Scientist: The target is prefoldin subunit 6 from Paramecium, possibly just one domain of it: MAEQVQMLQSKIEEESKVLQTLQREMQKYIEGRQKLIEQSHENEIVKKELDLLEPEAKVYKLIASVLVSQTLQESKENVSKRLDFIGKEFKKVEDLIKENTNKQIAKKTSIQKMQEQLYQIVQAYQQSLNK

The starting binder is an antibody Fv: VH: EVQLVQSGAEVKKPGASVKVSCKASGYTFTSFFMYWVRQAPGQGLEWIGEIYPKKGTTNFNEKFKSRATLTVDTSTSTAYLELSSLRSEDTAVYYCARSLLYHYWGQGTLVTVSS VL: DIQMTQSPSSLSASVGDRVTITCKASQNISSLLAWFQQKPGKAPKGLIYSASNLQSGVPSRFSGSGSGTDFTLTISSLQPEDFATYYCQQGYTTPRTFGQGTKVEIK

Backbone model:
């Protein structure tokens, strides 16, 4: 009786610590996702601005405090490669969020079942003392 | 839980104008371009244009530039497409869509232009 | 304007078949290509962004590949719910243009 309660309480505490870790990880993933959205948006604006330029327009890139000229085509390609990279990183983060969500649901369900079992054991023990 | 909910079907006569609404929810409305696409019966998809809600800046397919107006109301998270000088060829289902990273589409709005 | 050409325009396939649809751009669009699925009377649904990244909630039997001008959508094992029309779209420059569509039908 007392050993069952102690084992169940210890297991609930262990699983609750795992859940807290998952929740902290989730917050970091959500923050990372937001940064990727912002980066994607910034690059999309640059790309749309490049789309409006005349073919003969001069484009410059800042490298180590020096402006270096680029062709319009090179600039469009560089932004496109960055958008592609951000898209891949966004996919990775979305997959991590989904995986973490499923783990949290499983842990919350497990904890609820153990808490219910604990309540049942304590109720049965109290009834046996009132005999 | 991104949702784009469009206004109901419209029937118009040639020469009239139509204004289609698209109410967004489940994301930060001002952070994403909204674009508009149409599909004539039995036909493919045709891009009309796009708007950046934060600044109101627009890009158009040249075919529609003289007749189409894109606006937003950021207080209601709603985008609008207005198409003027309607012709029978403008009969189509009109869609709004969010275009950055994941693509989400409204349910469509049928606009019928007939005399 | 960038023309997007899909092949084939239609195909018939059985449940369990591997289906391959191609999309060719008239010029280099890097990897800025999306794939959409549309069922009759319904809005298009996003499948893949940036040529190869599966959108959330899309089954893993869908995959995309390619860059530059030649792109492929693959369905590894066709399911009953996959009978639809598929479109590609380039996001490289305005106007954003679509392929003409590929209808996948029951054999």
């Amino acid at each position: 009786m007392a050993e069952q309660v102690q084992m169940l309480q210890s297991k609930i505490e262990e699983e609750s610590k795992v859940l807290q870790t998952l929740q902290r990880e989730m917050q970091k993933y959500i923050e990372g996702r937001q940064k990727l959205i912002e980066q994607s948006h910034e690059n999309e604006i640059v790309k749309k601005e490049l789309d409006l330029l005349e073919p003969e327009a001069k484009v410059y890139k800042l490298i180590a405090s020096v402006l270096v000229s680029q062709t319009l085509q090179e600039s469009k390609e560089n932004v496109s490669k960055r958008l592609d990279f951000i898209g891949k990183e966004f996919k990775k983060v979305e997959d991590l969020i989904k995986e973490n969500t499923n783990k949290q649901i499983a842990k919350k369900t497990s904890i609820q079942k153990m808490q219910e079992q604990l309540y049942q054991i304590v109720q049965a023990y109290q009834q046996s003392l009132n005999k | 839980e991104v949702q784009l909910v469009q206004s109901g079907a419209e029937v118009k006569k040639p020469g009239a104008s139509v204004k289609v609404s698209c109410k967004a929810s489940g994301y930060t409305f001002t952070s994403f371009f909204m674009y508009w696409v149409r599909q004539a019966p039995g036909q493919g998809l045709e891009w009309i244009g796009e708007i950046y809600p934060k600044k109101g800046t627009t890009n158009f397919n040249e075919k529609f530039k003289s007749r189409a107006t894109l606006t937003v109301d950021t207080s209601t998270s709603t985008a609008y497409l207005e198409l003027s000088s309607l012709r029978s060829e403008d009969t189509a289902v009109y869609y709004c869509a969010r275009s950055l990273l994941y693509h989400y589409w409204g349910q469509g709005t049928l606009v019928t232009v007939s005399s | 304007d960038i023309q997007m050409t899909q092949s084939p325009s239609s195909l018939s396939a059985s449940v369990g078949d591997r289906v391959t649809i191609t999309c060719k751009a008239s010029q280099n669009i890097s990897s800025l290509l999306a794939w959409f699925q549309q069922k009759p009377g319904k809005a298009p649904k996003g499948l893949i962004y940036s040529a190869s990244n599966l959108q959330s909630g899309v089954p893993s039997r869908f995959s995309g590949s390619g860059s530059g001008t030649d792109f492929t959508l693959t369905i590894s094992s066709l399911q009953p719910e996959d009978f639809a029309t598929y479109y590609c779209q380039q996001g490289y420059t305005t106007p954003r243009t679509f392929g003409q569509g590929t209808k996948v039908e029951i054999k």

Where is the site?

Colleague: On the target's helical stretches Gln34 to Asp51 and Lys76 to Glu94. Numbering is sequential along each chain; antibody residues carry HC or LC for heavy or light chain, and the rest are the target's. All structures and binding changes here are computed, not observed.

Scientist: Would HC F33H/Y52F, in CDR-H1 and CDR-H2, mature affinity?

Colleague: No, predicted affinity erodes sharply. HC Phe33 lies against His41, Glu44 and Lys48, while HC Tyr52 touches Ile45 and hydrogen-bonds to His41. The mutant cannot be placed reliably. The more polar ring or the missing hydroxyl could be responsible.

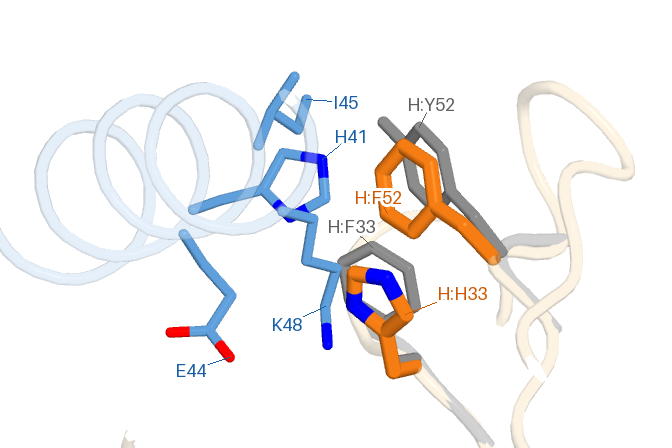
HC F33H/Y52F overlaid on the earlier pose near His41, Glu44, Ile45 and Lys48, with old side chains gray, new ones orange and target residues blue. The close-ups each come from a single predicted structure, whose polar contacts are dashed; the discussion ignores those that don't recur across predictions.

Scientist: Would HC S31Q, in CDR-H1, compromise the hold?

Colleague: Unlikely; the predicted hold tightens, making this the baseline, the best design so far. The backbone hydrogen bond to His41 persists and LC Tyr92 gains contact with Ser80, which hardly explains the improvement.

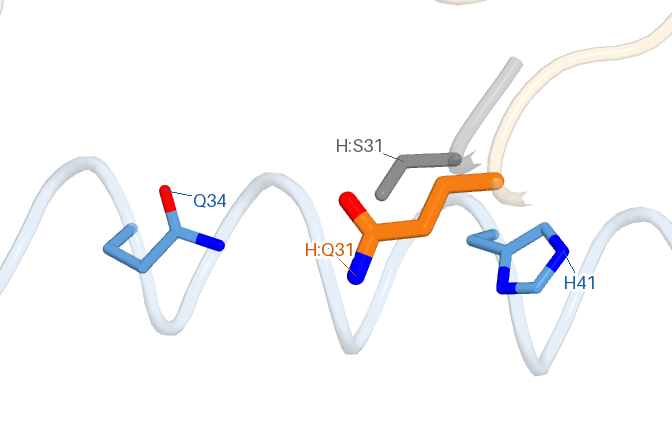
HC S31Q with Gln34 and His41.

Scientist: After LC S30L/S31I, in CDR-L1, is binding more or less avid?

Colleague: Far less, the model predicts, with no dependable pose. LC Ser30 grazes Ser80 and Lys81, and LC Ser31 rests against Asp84. Greasy side chains may suit this polar patch poorly.

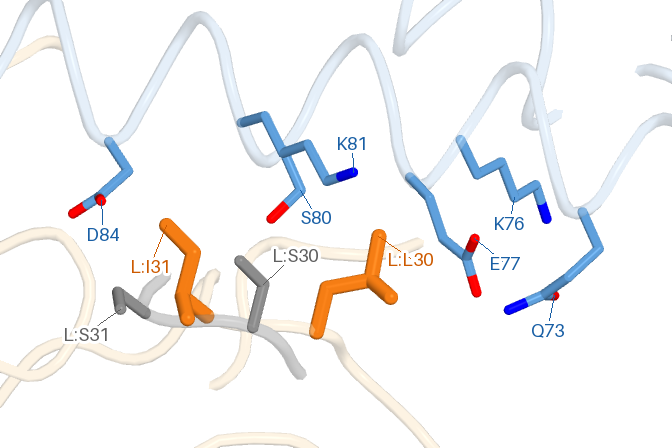
LC S30L/S31I near Ser80, Lys81 and Asp84.

Scientist: Is LC S31F alone affinity-maturing?

Colleague: No, computed affinity drops steeply, and the docking is uncertain. A bulky ring with no hydrogen-bond donor is probably a poor neighbour for Asp84's carboxylate.

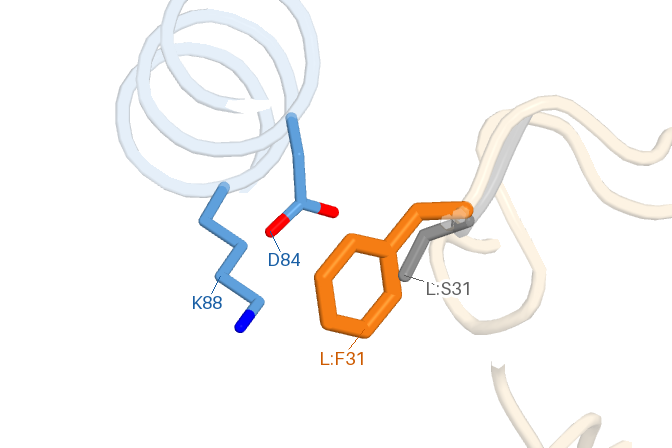
LC S31F overlaid on the earlier pose near Asp84 and Lys88.

Scientist: Would HC L100A with LC N53E, in CDR-H3 and CDR-L2, weaken the hold?

Colleague: Yes, severely, by prediction. HC Leu100 covers Ser40, His41 and Glu44, and LC Asn53 meets Lys91. Alanine offers less surface and glutamate adds charge, but with no credible complex I cannot apportion the loss.

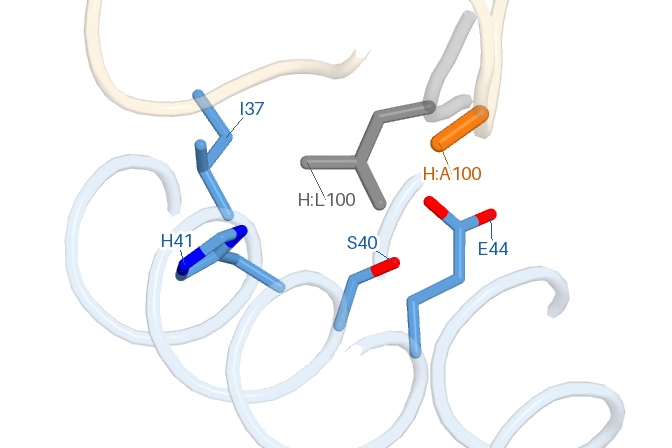
HC L100A with Ile37, Ser40, His41 and Glu44.

Scientist: How avidly does LC G91K, in CDR-L3, bind?

Colleague: Less avidly, the model suggests. Its backbone hydrogen bond to Lys47 survives, so the contacts give no explanation. Extra positive charge near that lysine is one possibility.

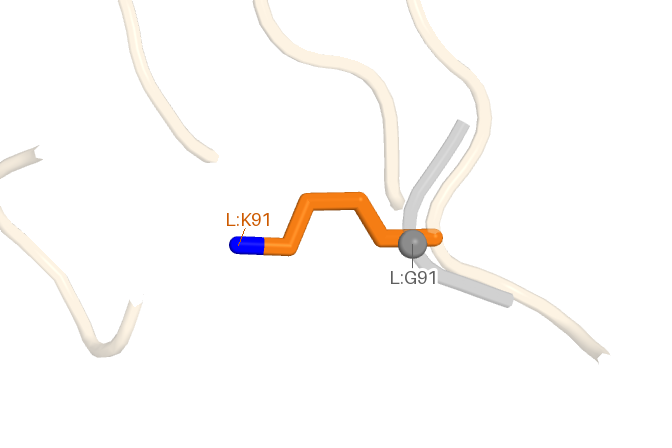
LC G91K, with no target residue close enough to draw.

Scientist: Would LC L32W/Y92N, in CDR-L1 and CDR-L3, count as maturation?

Colleague: No, predicted affinity erodes. LC Trp32 keeps the leucine's contacts with Lys47 and Leu83, and LC Asn92 hydrogen-bonds to Lys47, but both positions lose Ser80. Elsewhere, HC Leu101 leaves Ser40, LC Ser31 leaves Asp84, and LC Thr93 loses its hydrogen bond to Asp51. The pair may disturb the wider fit.

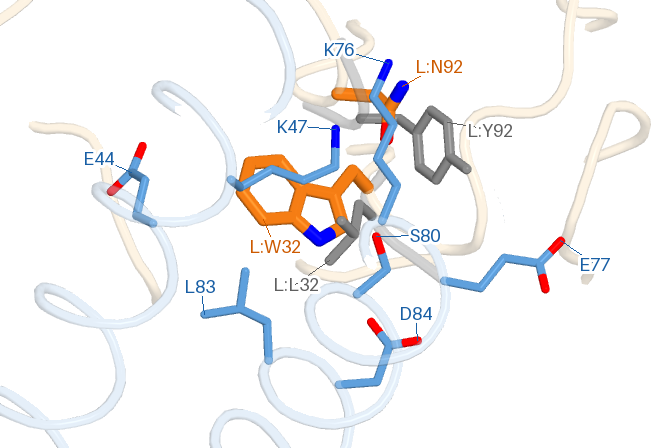
LC L32W/Y92N near Lys47, Ser80 and Leu83.

Scientist: Does HC F33N compromise the hold?

Colleague: Yes, the expected loss is large, and no convincing pose emerges. In the baseline, HC Phe33 lies across Glu44, Ile45 and Lys48. A small amide probably cannot replace its broad nonpolar face, a reading that also fits the earlier histidine mutant.

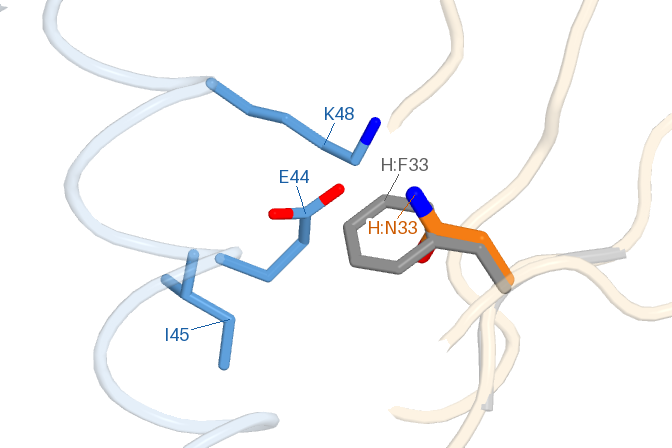
HC F33N overlaid on the earlier pose near Glu44, Ile45 and Lys48.

Scientist: With HC N59D, in CDR-H2, is binding more or less avid?

Colleague: More avid in the model, so this becomes the baseline. The asparagine only brushes Lys48 and Leu52, whereas the similarly sized aspartate forms a salt bridge with Lys48. That apparently outweighs losing the contacts of LC Ser31 with Asp84 and LC Tyr92 with Ser80.

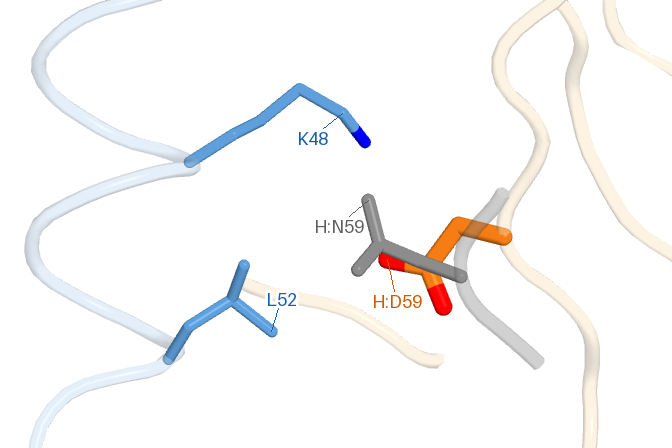
HC N59D with Lys48 and Leu52.

Scientist: Would HC E50Y, also in CDR-H2, mature affinity?

Colleague: No, predicted affinity falls greatly, leaving the binding mode unresolved. HC Glu50 also forms a salt bridge with Lys48. Tyrosine removes that charge and adds bulk, and HC Asp59 seemingly cannot compensate.

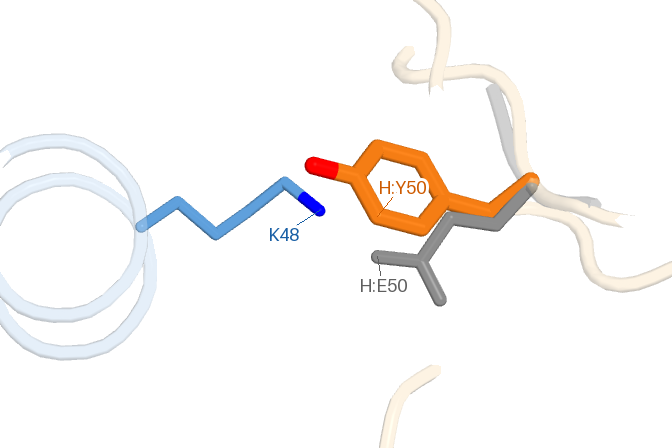
HC E50Y overlaid on the earlier pose beside Lys48.

Scientist: Would LC S31T/S50Y, in CDR-L1 and CDR-L2, loosen the hold?

Colleague: Unlikely; the computed hold tightens, and both mutations join the baseline. Each serine only skims Asp84. Now LC Thr31 nestles against it with a hydrogen bond, and LC Tyr50 lies over Leu83 and Gly87, where glycine leaves room for a ring. LC Arg96 loses its salt bridge to Glu44. Either mutation, or both, could supply the gain.

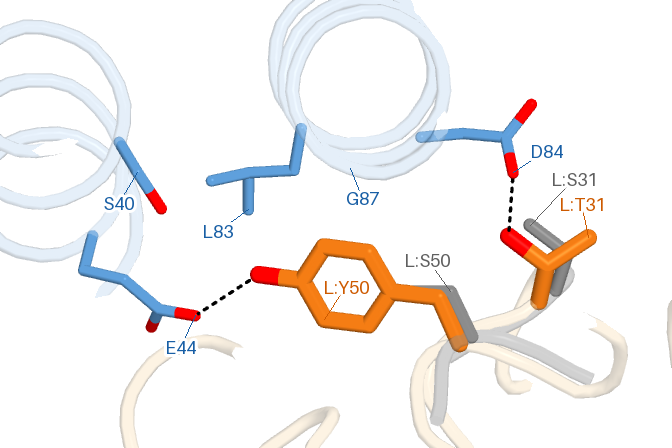
LC S31T/S50Y near Leu83, Asp84 and Gly87.

Scientist: Does HC Q31D bind more or less avidly?

Colleague: Apparently neither; predicted binding is about level, so the baseline stays. HC Gln31 by now hydrogen-bonds to Gln34, and aspartate does likewise. Added contact with Ile37 and a backbone hydrogen bond from LC Leu54 to Lys91 bring no evident benefit.

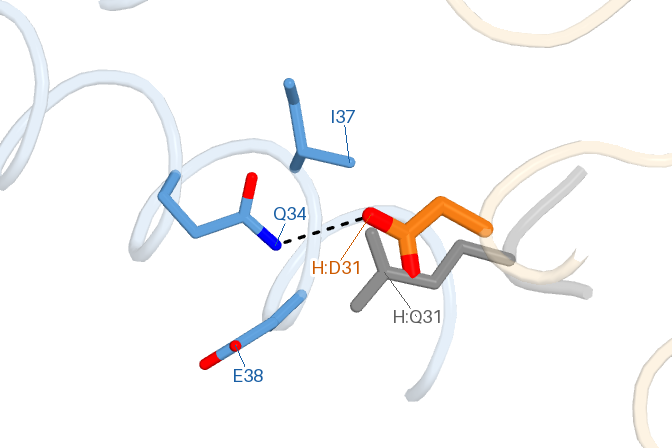
HC Q31D with Gln34, Ile37 and Glu38.

Scientist: Is HC L101Y with LC Y49Q, in CDR-H3 and the framework, affinity-maturing?

Colleague: No, modelled affinity plunges, without a trustworthy pose. HC Leu101 fits against Ile37, Ser40 and Phe90. LC Tyr49 covers Gly87 and hydrogen-bonds to the backbone at Gly87 and Lys91. Tyrosine may crowd the first spot, or glutamine may underfill the second.

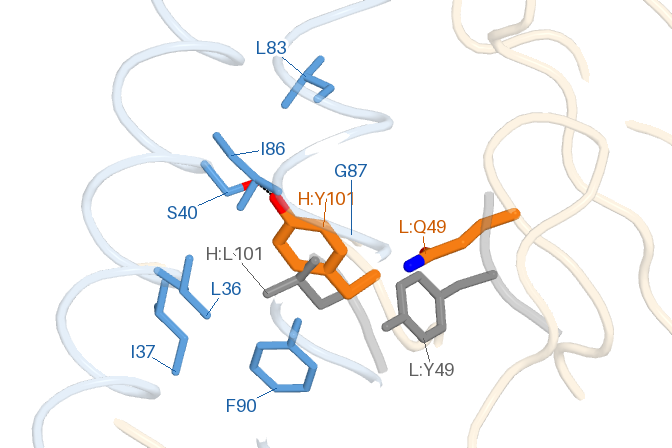
HC L101Y and LC Y49Q near Ile37, Ser40, Gly87 and Phe90.

Scientist: Would HC L100D compromise the hold?

Colleague: Unlikely; the predicted hold is about the same, and the baseline stands. Aspartate gives up Ser40 and His41 and sits against the like-charged Glu44. LC Gly91 gains a backbone hydrogen bond to Lys47, while LC Tyr92 stops leaning on it. The contacts don't explain this tolerance, but they are lost cheaply enough that I wouldn't blame the earlier L100A pair's decline simply on removing leucine.

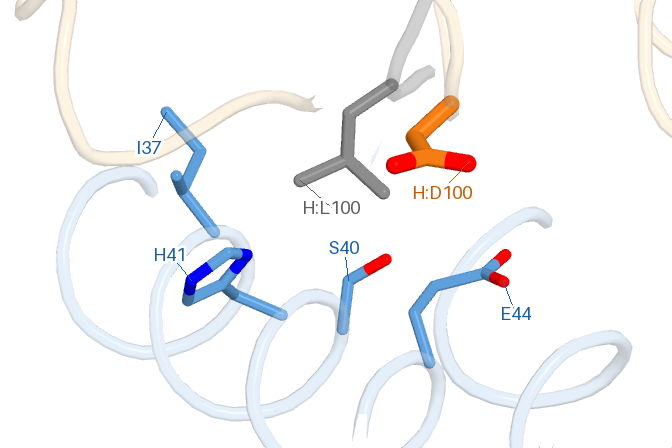
HC L100D with Ile37, Ser40, His41 and Glu44.

Scientist: After HC L101G with LC Y92N, how avid is binding?

Colleague: Much weaker, by prediction, and the pose is indeterminate. Glycine removes the side chain facing Ile37 and Phe90. Asparagine replaces LC Tyr92, which rests on Lys47 and hydrogen-bonds to it through the backbone. Either could matter.

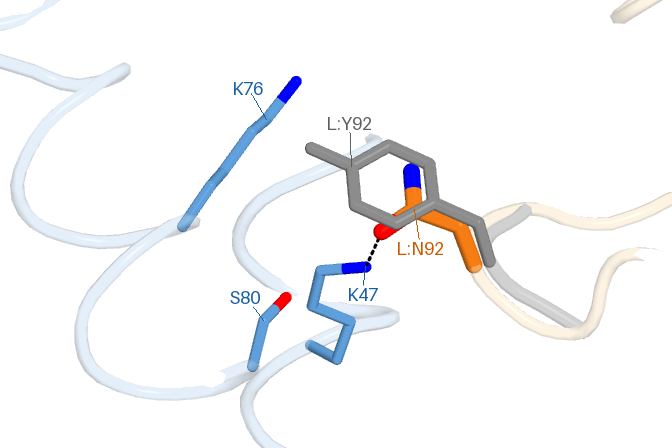
LC Y92N with Lys47, Lys76 and Ser80.

Scientist: Would HC L101V with LC L54Y, the latter in CDR-L2, mature affinity?

Colleague: No, computed affinity erodes badly, with no settled placement. LC Leu54 has only glancing contact with Lys91, so I suspect the shorter valine fails to span Ile37 and Phe90. Still, HC Leu101 is never mutated alone.

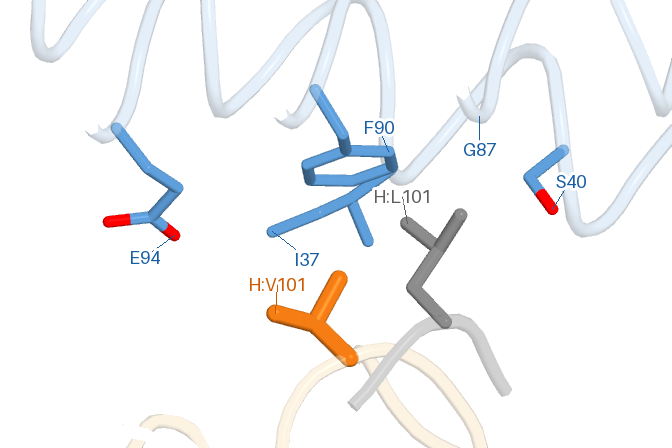
HC L101V with Ile37, Ser40 and Phe90.

Scientist: Does LC Y50K weaken the hold?

Colleague: Yes, the predicted loss is large, and the model cannot seat the mutant convincingly. Lysine replaces the ring over Leu83 and Gly87. Since the original serine is tolerated, the trouble may be charge over a nonpolar patch as well as lost contact.

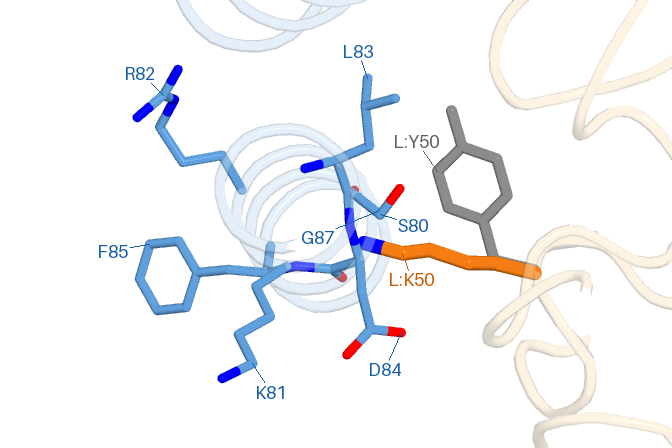
LC Y50K overlaid on the earlier pose near Leu83, Asp84 and Gly87.

Scientist: Which design is best overall?

Colleague: The one carrying HC S31Q/N59D and LC S31T/S50Y: VH: EVQLVQSGAEVKKPGASVKVSCKASGYTFTQFFMYWVRQAPGQGLEWIGEIYPKKGTTDFNEKFKSRATLTVDTSTSTAYLELSSLRSEDTAVYYCARSLLYHYWGQGTLVTVSS VL: DIQMTQSPSSLSASVGDRVTITCKASQNISTLLAWFQQKPGKAPKGLIYYASNLQSGVPSRFSGSGSGTDFTLTISSLQPEDFATYYCQQGYTTPRTFGQGTKVEIK

It is predicted to bind far better than the start, with moderate confidence in the interface.

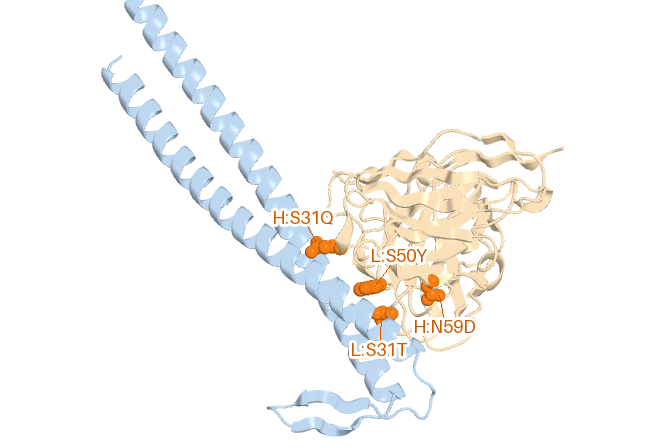
The final complex, target pale blue and binder pale orange, with side chains that differ from the start as orange spheres.

Scientist: So what does this target want from a binder?

Colleague: The predictions favor acidic partners for Lys48, at HC Glu50 and HC Asp59, with the ring of HC Phe33 alongside. They favor a small hydroxyl side chain facing Asp84, as at LC Thr31, and an aromatic over Leu83 and Gly87, as at LC Tyr50. Paired mutations suggest, less firmly, keeping HC Leu101 against Ile37 and Phe90, HC Tyr52 at His41, LC Tyr49 at Gly87, LC Leu32 at Leu83 and LC Tyr92 at Lys47. HC positions 31 and 100 both tolerate aspartate.

They disfavor bulky nonpolar residues beside Asp84, small polar replacements for HC Phe33, trading the charge of HC Glu50 for bulk, and lysine at LC positions 50 or 91.